# Designing an antibody Fv against a GIY-YIG domain-containing protein

The target is a GIY-YIG domain-containing protein from Bacillota.

Target sequence: MPELLRNPSAEIPYTKGFYVYILRCQDDSLYTGWTTNLRHRFHQHAIGKGARYTRARRPLELYYFESHADKQAAMRREYQIKQLSRSEKLKLKYRSEDV

Starting Fv, numbered sequentially along each chain: VH: EVQLVESGGGLVQPGGSLRLSCAASGFTFSDYTMNWVRQAPGKGLEWVGEIDSPSLGGTTHYAESVKGRFTISRDDSKNSLYLQMNSLKTEDTAVYYCARSSYTTDDDYDEPFGLYPWGQGTTVTVSS VL: DIVMTQTPLSLSVTPGQPASISCKSSQSDNNRILFLLLNWVLQKPGQSPQRLIYEAKNRFSGVPDRFSGSGSGTDFTLKISRVEAEDVGVYYCMQLMPPITFGQGTKLEIK

In silico complex, binder last:
């Protein structure tokens, strides 16, 4: 049932848009961000050239992403996700209605 | 039009020093991380190291095999990349290429990630 | 360091026949993202390396469609559906997580 996002890295869109995403990093921490160019942003993070946080903690996977209609929607959603507990963030991948 | 040209290769004795240059043209050199890659005779490609663009802090990283002996630097006003090689060993004998990391910090950057273009290479021979 | 292992190291092919080259990475925690940072490059005789495939499966602009890439996890494959004389050279897989590492190379020859 929640296997749609089991390997989201294989399905990263090439098109620009408005994306909110979660990275799982090598210290098992989660990083939440938003971008208009998800592939480019993820590559920057993966090689240690993305953000200060991920430069110190290289990501191991793009854990989760979702698309939005505009920048305001993506930024609002990013803020909401940052307020979630780790357990709640991890559940987003499985599209649970309880999140 | 995008071009990288290495120079400064030659014959040097073990323990000696040599400085390689890479001249860049056809792109905004200061926006990119630059790399050195080498190829020993009859062998495969080996990454030597990188130097980040100024916007990424100009940080260098090296392969373990050259760490402490080689220094990468850049002069963005001259569109030039350098490799200072000290305490040279016979194992450092190779063709040395410079190559551009094709990404920038700009979210509008839309080229596939990779090492391109490559220069034509310059040959370093370390021999008694 | 991620070790990239290519097989075969040498390949001799009749023109028009297919070719297949394997590249395996050492096991690591990075297996889930490695294919997004995997390139193939070709070094033709007497030339510098040139780009061929990015993200394990995508052709760079100008690369003929007889070249295809695939793979996930630790196992990656480059295929040439019909080998032509211009395809001779040494093929390398390259992974882009610093320190950048290459496979040993596969020399393709026409017989």
């Amino acid at each position: 049932m929640p296997e749609l996002l089991r390997n989201p890295s294989a399905e990263i869109p090439y098109t620009k848009g408005f994306y909110v995403y979660i990275l799982r990093c090598q210290d098992d921490s989660l990083y939440t961000g938003w971008t208009t160019n998800l592939r480019h942003r993820f590559h920057q993070h993966a090689i240690g050239k993305g953000a200060r946080y991920t430069r110190a903690r290289r990501p191991l996977e793009l854990y989760y992403f979702e698309s939005h209609a505009d920048k305001q929607a993506a930024m609002r959603r990013e803020y909401q996700i940052k307020q979630l507990s780790r357990s709640e963030k991890l559940k987003l991948k499985y599209r649970s209605e309880d999140v | 039009e995008v071009q990288l040209v290495e120079s400064g290769g030659g014959l040097v004795q073990p323990g000696g020093s040599l400085r390689l240059s890479c001249a860049a043209s056809g792109f905004t050199f200061s926006d990119y991380t630059m790399n050195w890659v080498r190829q020993a005779p009859g062998k495969g490609l080996e990454w030597v190291g990188e130097i980040d663009s100024p916007s990424l802090g100009g940080t260098t990283h090296y392969a373990e095999s050259v760490k402490g002996r080689f220094t990468i630097s850049r002069d963005d006003s001259k569109n030039s990349l350098y490799l200072q090689m000290n305490s040279l060993k016979t194992e450092d004998t190779a063709v040395y290429y410079c190559a551009r990391s094709s990404y920038t910090t700009d979210d509008d950057y839309d080229e596939p990630f990779g090492l391109y273009p490559w220069g034509q290479g310059t040959t370093v021979t370390v021999s008694s | 360091d991620i070790v990239m292992t290519q097989t075969p190291l040498s390949l001799s092919v009749t023109p028009g026949q297919p070719a297949s080259i394997s590249c395996k990475s050492s096991q690591s925690d990075n297996n889930r993202i490695l294919f997004l940072l995997l390139n193939w490059v070709l070094q033709k005789p007497g030339q510098s390396p040139q780009r061929l495939i990015y993200e394990a499966k995508n052709r760079f602009s100008g690369v003929p469609d007889r070249f295809s890439g695939s793979g996930s996890g630790t196992d990656f494959t480059l295929k040439i559906s019909r080998v032509e004389a211009e395809d001779v050279g040494v093929y390398y897989c390259m992974q882009l997580m610093p320190p950048i590492t290459f496979g040993q190379g596969t020399k393709l020859e026409i017989k």

All structures and binding effects here come from computation rather than experiment.

## Step 1

VH Tyr103 rests against target Ile47 and Lys49, while VH Tyr109 contacts target His40 and makes a backbone hydrogen bond to Asn37. What does VH p.Tyr103Met/p.Tyr109Ser do?

Prediction: The pair is beneficial and becomes the baseline. VH Met103 lies across target His40, His43, Gln44 and Ile47, VH Ser109 keeps the backbone bond, and VH Asp110 gains a salt bridge to target Lys16. Flexible methionine may follow this helix better than a ring, though the step cannot separate the mutations.

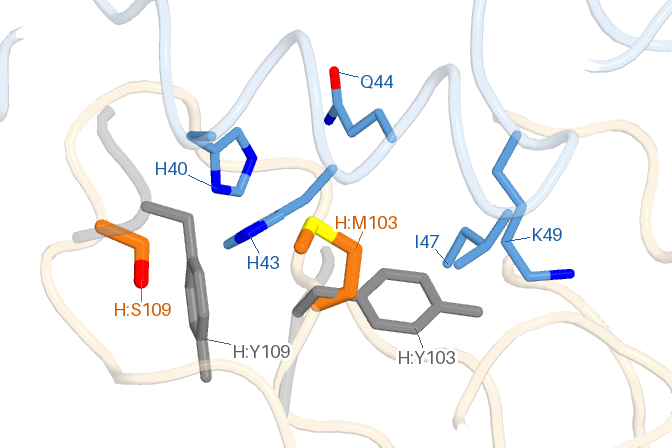
VH p.Tyr103Met/p.Tyr109Ser, with old side chains gray, new ones orange, and target His40, His43, Gln44, Ile47 and Lys49 blue. Each close-up shows one of several predicted models, with close polar atoms joined by dashes; only those that persist from model to model count as bonds in the text.

## Step 2

VH Thr104 hydrogen-bonds through its backbone to target His40. How does VH p.Thr104Asn fare?

Prediction: It is neutral, so the baseline stays. The bond persists, and the backbone of VH Asp106 also bonds to target His40. A main-chain contact probably cares little which of these side chains is present.

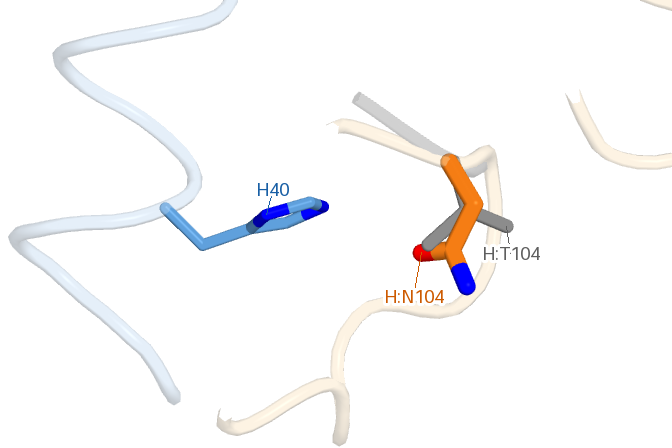
VH p.Thr104Asn beside target His40.

## Step 3

VL Phe35 leans on target Ser9, and VL Leu96 grazes target Ile47. What follows from VL p.Phe35Val/p.Leu96Val?

Prediction: The pair is deleterious and is dropped. VL Val35 has no steady target contact and VL Val96 remains marginal, although VL Ile33 gains target Leu60. Valine may be too short to replace the ring, but either mutation could be responsible.

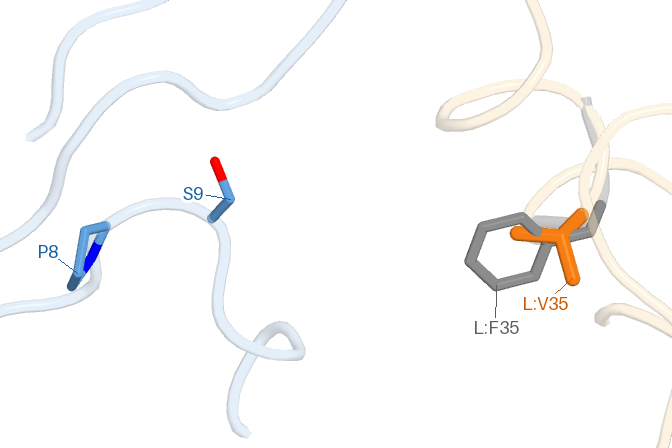
VL p.Phe35Val with target Pro8 and Ser9.

## Step 4

VH Thr33 only brushes target Lys49. What is the effect of VH p.Thr33Ser?

Prediction: It is expected to destabilize the complex, so threonine stays. Serine is equally peripheral, but VH Asp52 loses its packing against target Lys49. Threonine's methyl group may help organize the residues around that lysine.

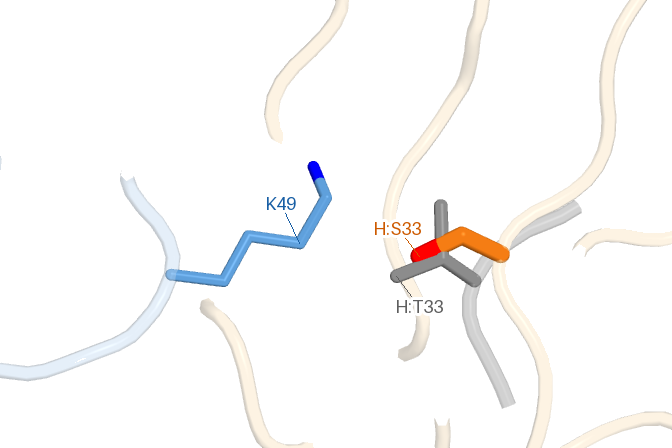
VH p.Thr33Ser near target Lys49.

## Step 5

VL Met97 makes glancing contact with target Ala46, Ile47 and Arg58. What happens with VL p.Met97Arg?

Prediction: The mutation is strongly beneficial and joins the baseline. VL Arg97 settles against target Ile47 and Arg58, despite the like charge. VL Arg32 also gains contact with target Asn7, and VL Ile33 with target Leu60 and Glu61. Arginine's long reach and flat tip may provide packing that outweighs the repulsion.

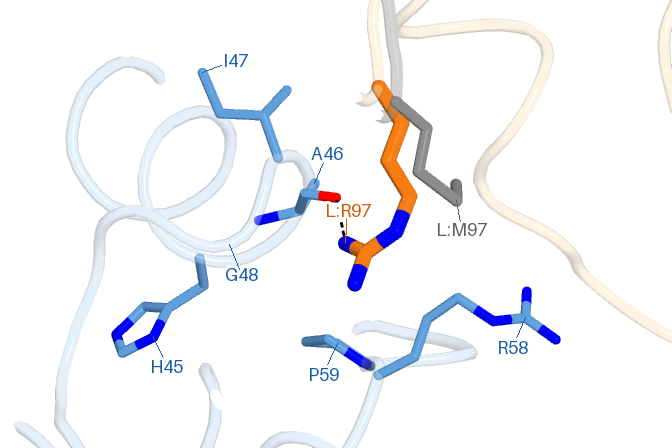
VL p.Met97Arg with target Ala46, Ile47, Arg58 and their neighbors.

## Step 6

VL Asn31 sits against target Leu60. How does the complex respond to VL p.Asn31Pro?

Prediction: It is strongly destabilized in the model, and asparagine stays. Proline makes no lasting contact, while VL Arg32, VL Ile33 and VH Met103 lose packing against target Asn7, Glu61 and His43, respectively. Proline's constrained backbone probably distorts CDR-L1.

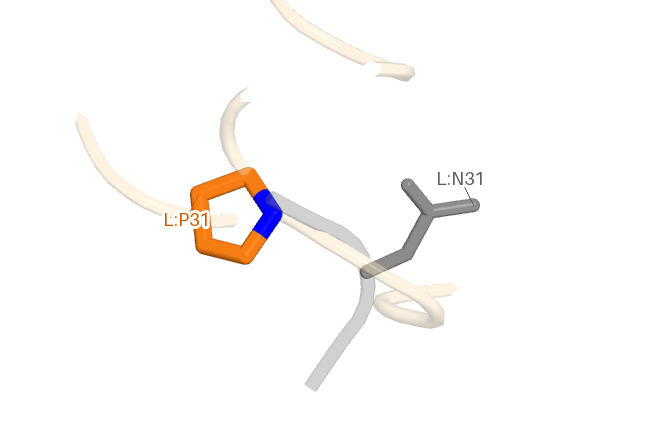
VL p.Asn31Pro, with the old binder laid onto the new pose and no target residue near enough to draw.

## Step 7

VH Met103 spans target His40, His43, Gln44 and Ile47, and VL Asn31 meets target Leu60. What comes of VH p.Met103Tyr/VL p.Asn31Lys?

Prediction: The combination is deleterious and is not kept. Tyrosine contacts target Gln44, Ile47 and Lys49 but leaves the histidines, and VL Lys31 finds no steady partner. Contacts elsewhere are both gained and lost, and either mutation may carry the cost.

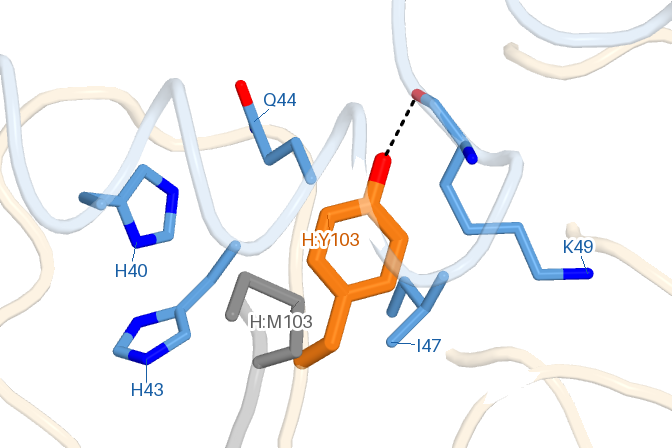
VH p.Met103Tyr with target His40, His43, Gln44, Ile47 and Lys49.

## Step 8

Consider VH Met103 again, lying along the target helix from His40 to Ile47. What does VH p.Met103Phe do alone?

Prediction: It is deleterious, so methionine remains. Like tyrosine, phenylalanine trades target His40 and His43 for Lys49. Since both rings behave alike, their rigid shape seems a likelier problem than tyrosine's hydroxyl.

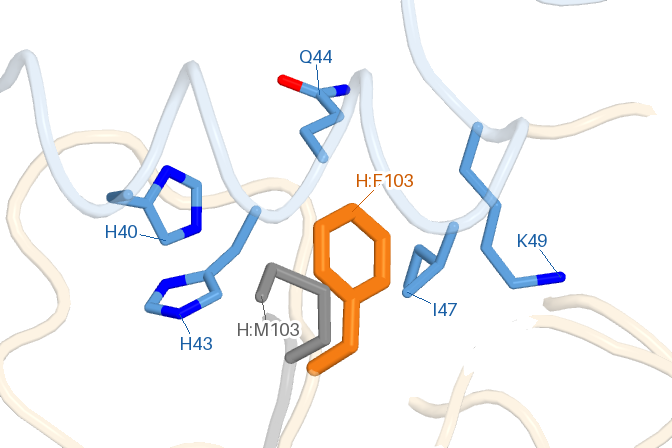
VH p.Met103Phe with target His40, His43, Gln44, Ile47 and Lys49.

## Step 9

VH Phe113, in CDR-H3, presses against target His43 and Ile47. Where does VH p.Phe113Trp lead?

Prediction: A large destabilization is computed, and phenylalanine stays. Tryptophan keeps those contacts and adds target His40, which also gains a backbone bond from VH Asp106. The contacts do not explain the result; the larger ring may strain its surroundings.

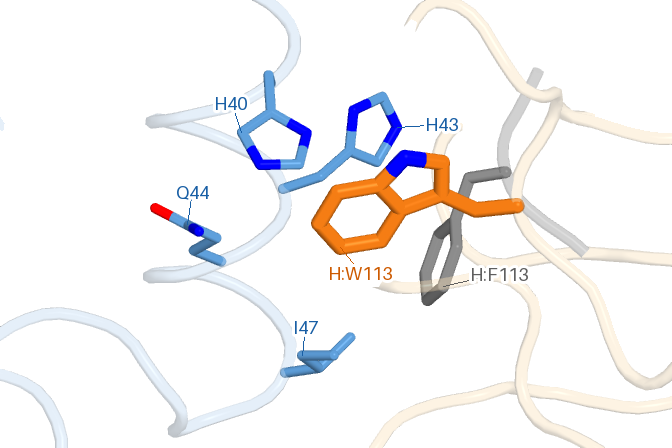
VH p.Phe113Trp beside target His40, His43, Gln44 and Ile47.

## Step 10

VL Leu96, in CDR-L3, scarcely reaches target Ile47. What should we expect from VL p.Leu96Tyr?

Prediction: It is strongly deleterious and is discarded. Tyrosine engages target Ile47, but VH Phe113 shifts from that residue to target His40, and CDR-L1 loses packing against target Asn7 and Ala10. The new ring seems to win its contact by displacing a neighbor.

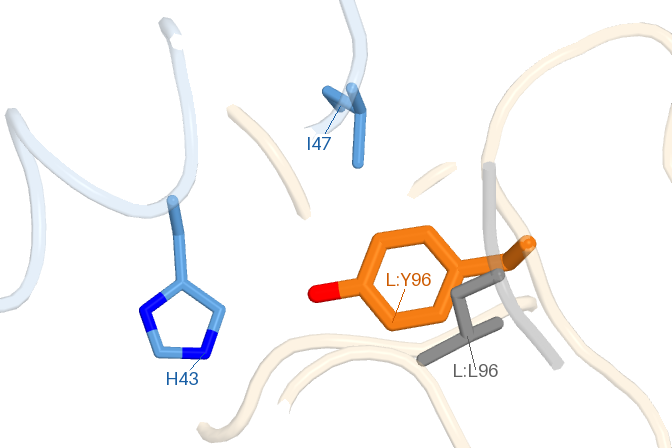
VL p.Leu96Tyr near target His43 and Ile47.

## Step 11

VH Met103 covers target His40, His43, Gln44 and Ile47, while the backbone of VH Asp108 bonds to target Lys16. How does VH p.Met103Ser/p.Asp108Leu compare?

Prediction: The pair is deleterious, leaving the baseline unchanged. VH Ser103 offers only backbone bonds to target His40 and Gln44, and VH Leu108 merely skims target Lys16 and Asn37. A new salt bridge from VH Asp106 to target Arg41 apparently cannot offset the losses, which may involve either site.

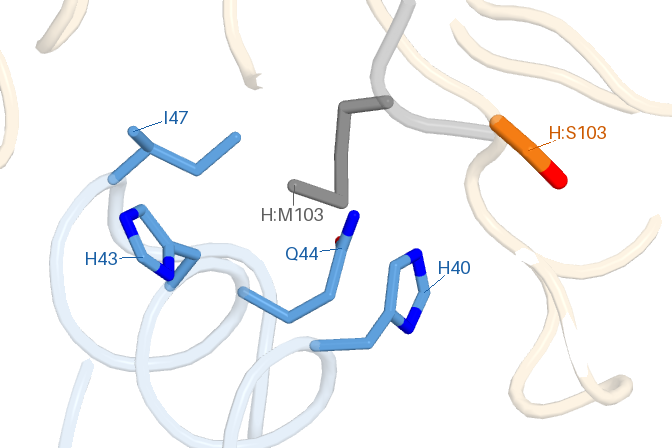
VH p.Met103Ser with target His40, His43, Gln44 and Ile47.

## Step 12

VH Asp110 forms a salt bridge with target Lys16. VL Arg32 forms another with target Glu61, hydrogen-bonds to Arg6, Asn7 and Leu60, and lies near Lys93. What results from VH p.Asp110Gln/VL p.Arg32Ser?

Prediction: Together they are expected to destabilize the complex, and neither is kept. Both new residues hardly meet the target, although VH Asp108 takes over the bridge to target Lys16. That compensation hints that losing the arginine costs more, but no variant isolates it.

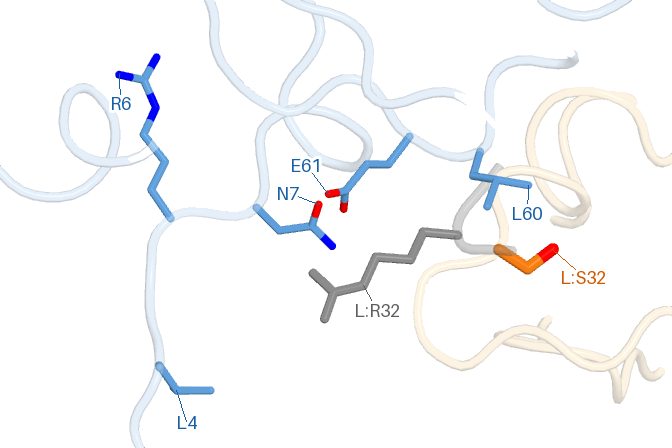
VL p.Arg32Ser with target Leu4, Arg6, Asn7, Leu60 and Glu61.

## Step 13

VL Ile33 nestles among target Phe42, Ala46, Leu60 and Glu61. What does VL p.Ile33Leu bring?

Prediction: The swap is strongly deleterious, so isoleucine stays. Leucine keeps the hydrophobic partners but loses target Glu61, and VL Phe35 leaves target Ala10. Because these side chains are isomers, the site probably discriminates by where they branch.

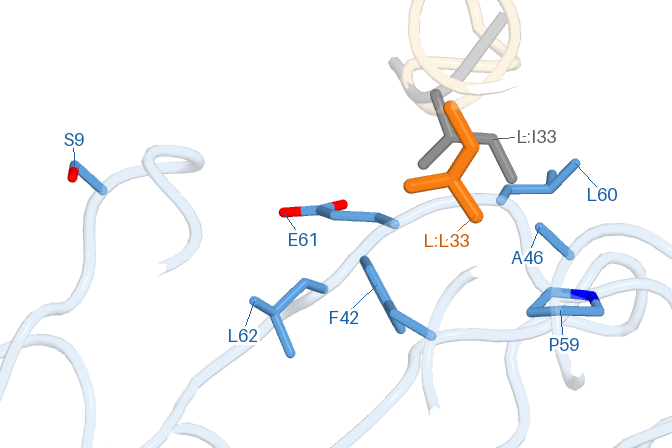
VL p.Ile33Leu among target Phe42, Ala46, Leu60, Glu61 and nearby residues.

## Step 14

VL Arg97 lies against target Ile47 and the like-charged Arg58. How does VL p.Arg97Thr turn out?

Prediction: It is deleterious, and arginine is retained. Threonine removes the close like charges but, as methionine did, makes only faint contact. Reaching this surface appears to matter more than avoiding repulsion.

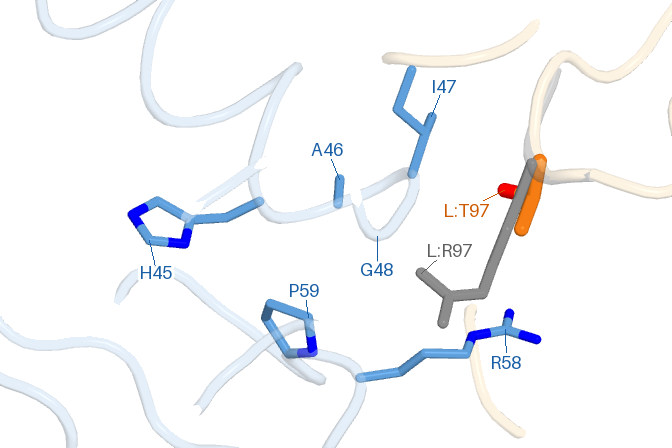
VL p.Arg97Thr with target Ala46, Ile47, Arg58 and their neighbors.

## Step 15

VL Asp29 forms a salt bridge with target Arg58, and VL Leu37 covers target Ala46 and Ile47. What about VL p.Asp29Leu/p.Leu37Lys?

Prediction: The pair is strongly deleterious and is set aside. The Fv cannot be placed reliably on the target, so its new contacts are unknown. Removing a salt bridge and bringing a charge to a hydrophobic patch are both plausible causes.

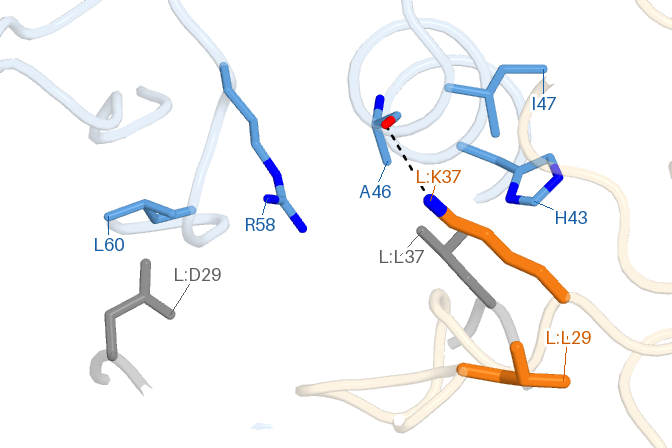
VL p.Asp29Leu/p.Leu37Lys with target His43, Ala46, Ile47, Arg58 and Leu60.

## The final design and what the target wants

The best design is the baseline from step 5, carrying VH p.Tyr103Met/p.Tyr109Ser and VL p.Met97Arg. It is predicted to be far better than the start, with moderate confidence in its modelled interface.

Final sequence: VH: EVQLVESGGGLVQPGGSLRLSCAASGFTFSDYTMNWVRQAPGKGLEWVGEIDSPSLGGTTHYAESVKGRFTISRDDSKNSLYLQMNSLKTEDTAVYYCARSSMTTDDDSDEPFGLYPWGQGTTVTVSS VL: DIVMTQTPLSLSVTPGQPASISCKSSQSDNNRILFLLLNWVLQKPGQSPQRLIYEAKNRFSGVPDRFSGSGSGTDFTLKISRVEAEDVGVYYCMQLRPPITFGQGTKLEIK

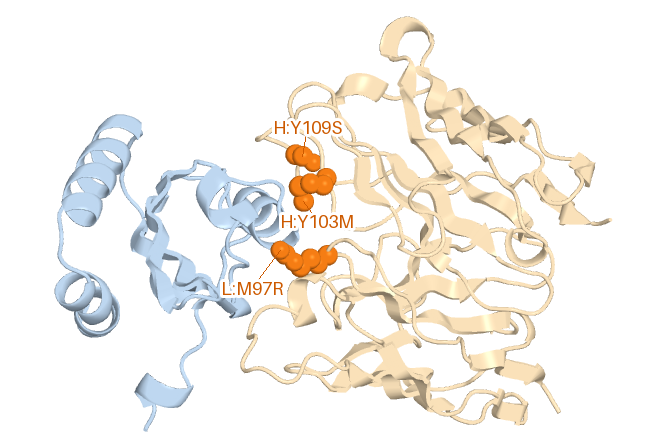
The final complex, with the target pale blue, the binder pale orange, and side chains that differ from the start as orange spheres.

The predictions favor closely fitted, largely nonpolar coverage of the target helix from His40 to Ile47. That means flexible methionine at VH 103, phenylalanine rather than tryptophan at VH 113, and beta-branched isoleucine at VL 33. At VL 97 they favor arginine, which reaches target Ile47 and Arg58. VL Leu37 adds hydrophobic cover, though it is never mutated alone.

Around this center, the favored design pairs opposite charges: VH Glu50 and Asp52 with target Lys49, VH Asp110 with target Lys16, VL Asp29 with target Arg58, VL Arg32 with target Glu61, and VL Glu55 with target Arg39. Their individual contributions remain untested.

The predictions argue against aromatic rings at VH 103, added bulk at VH 113 or VL 96, and proline at VL 31. They also disfavor seemingly mild swaps at VH Thr33 and VL Ile33. On this surface, they reward an exact fit more reliably than an extra contact.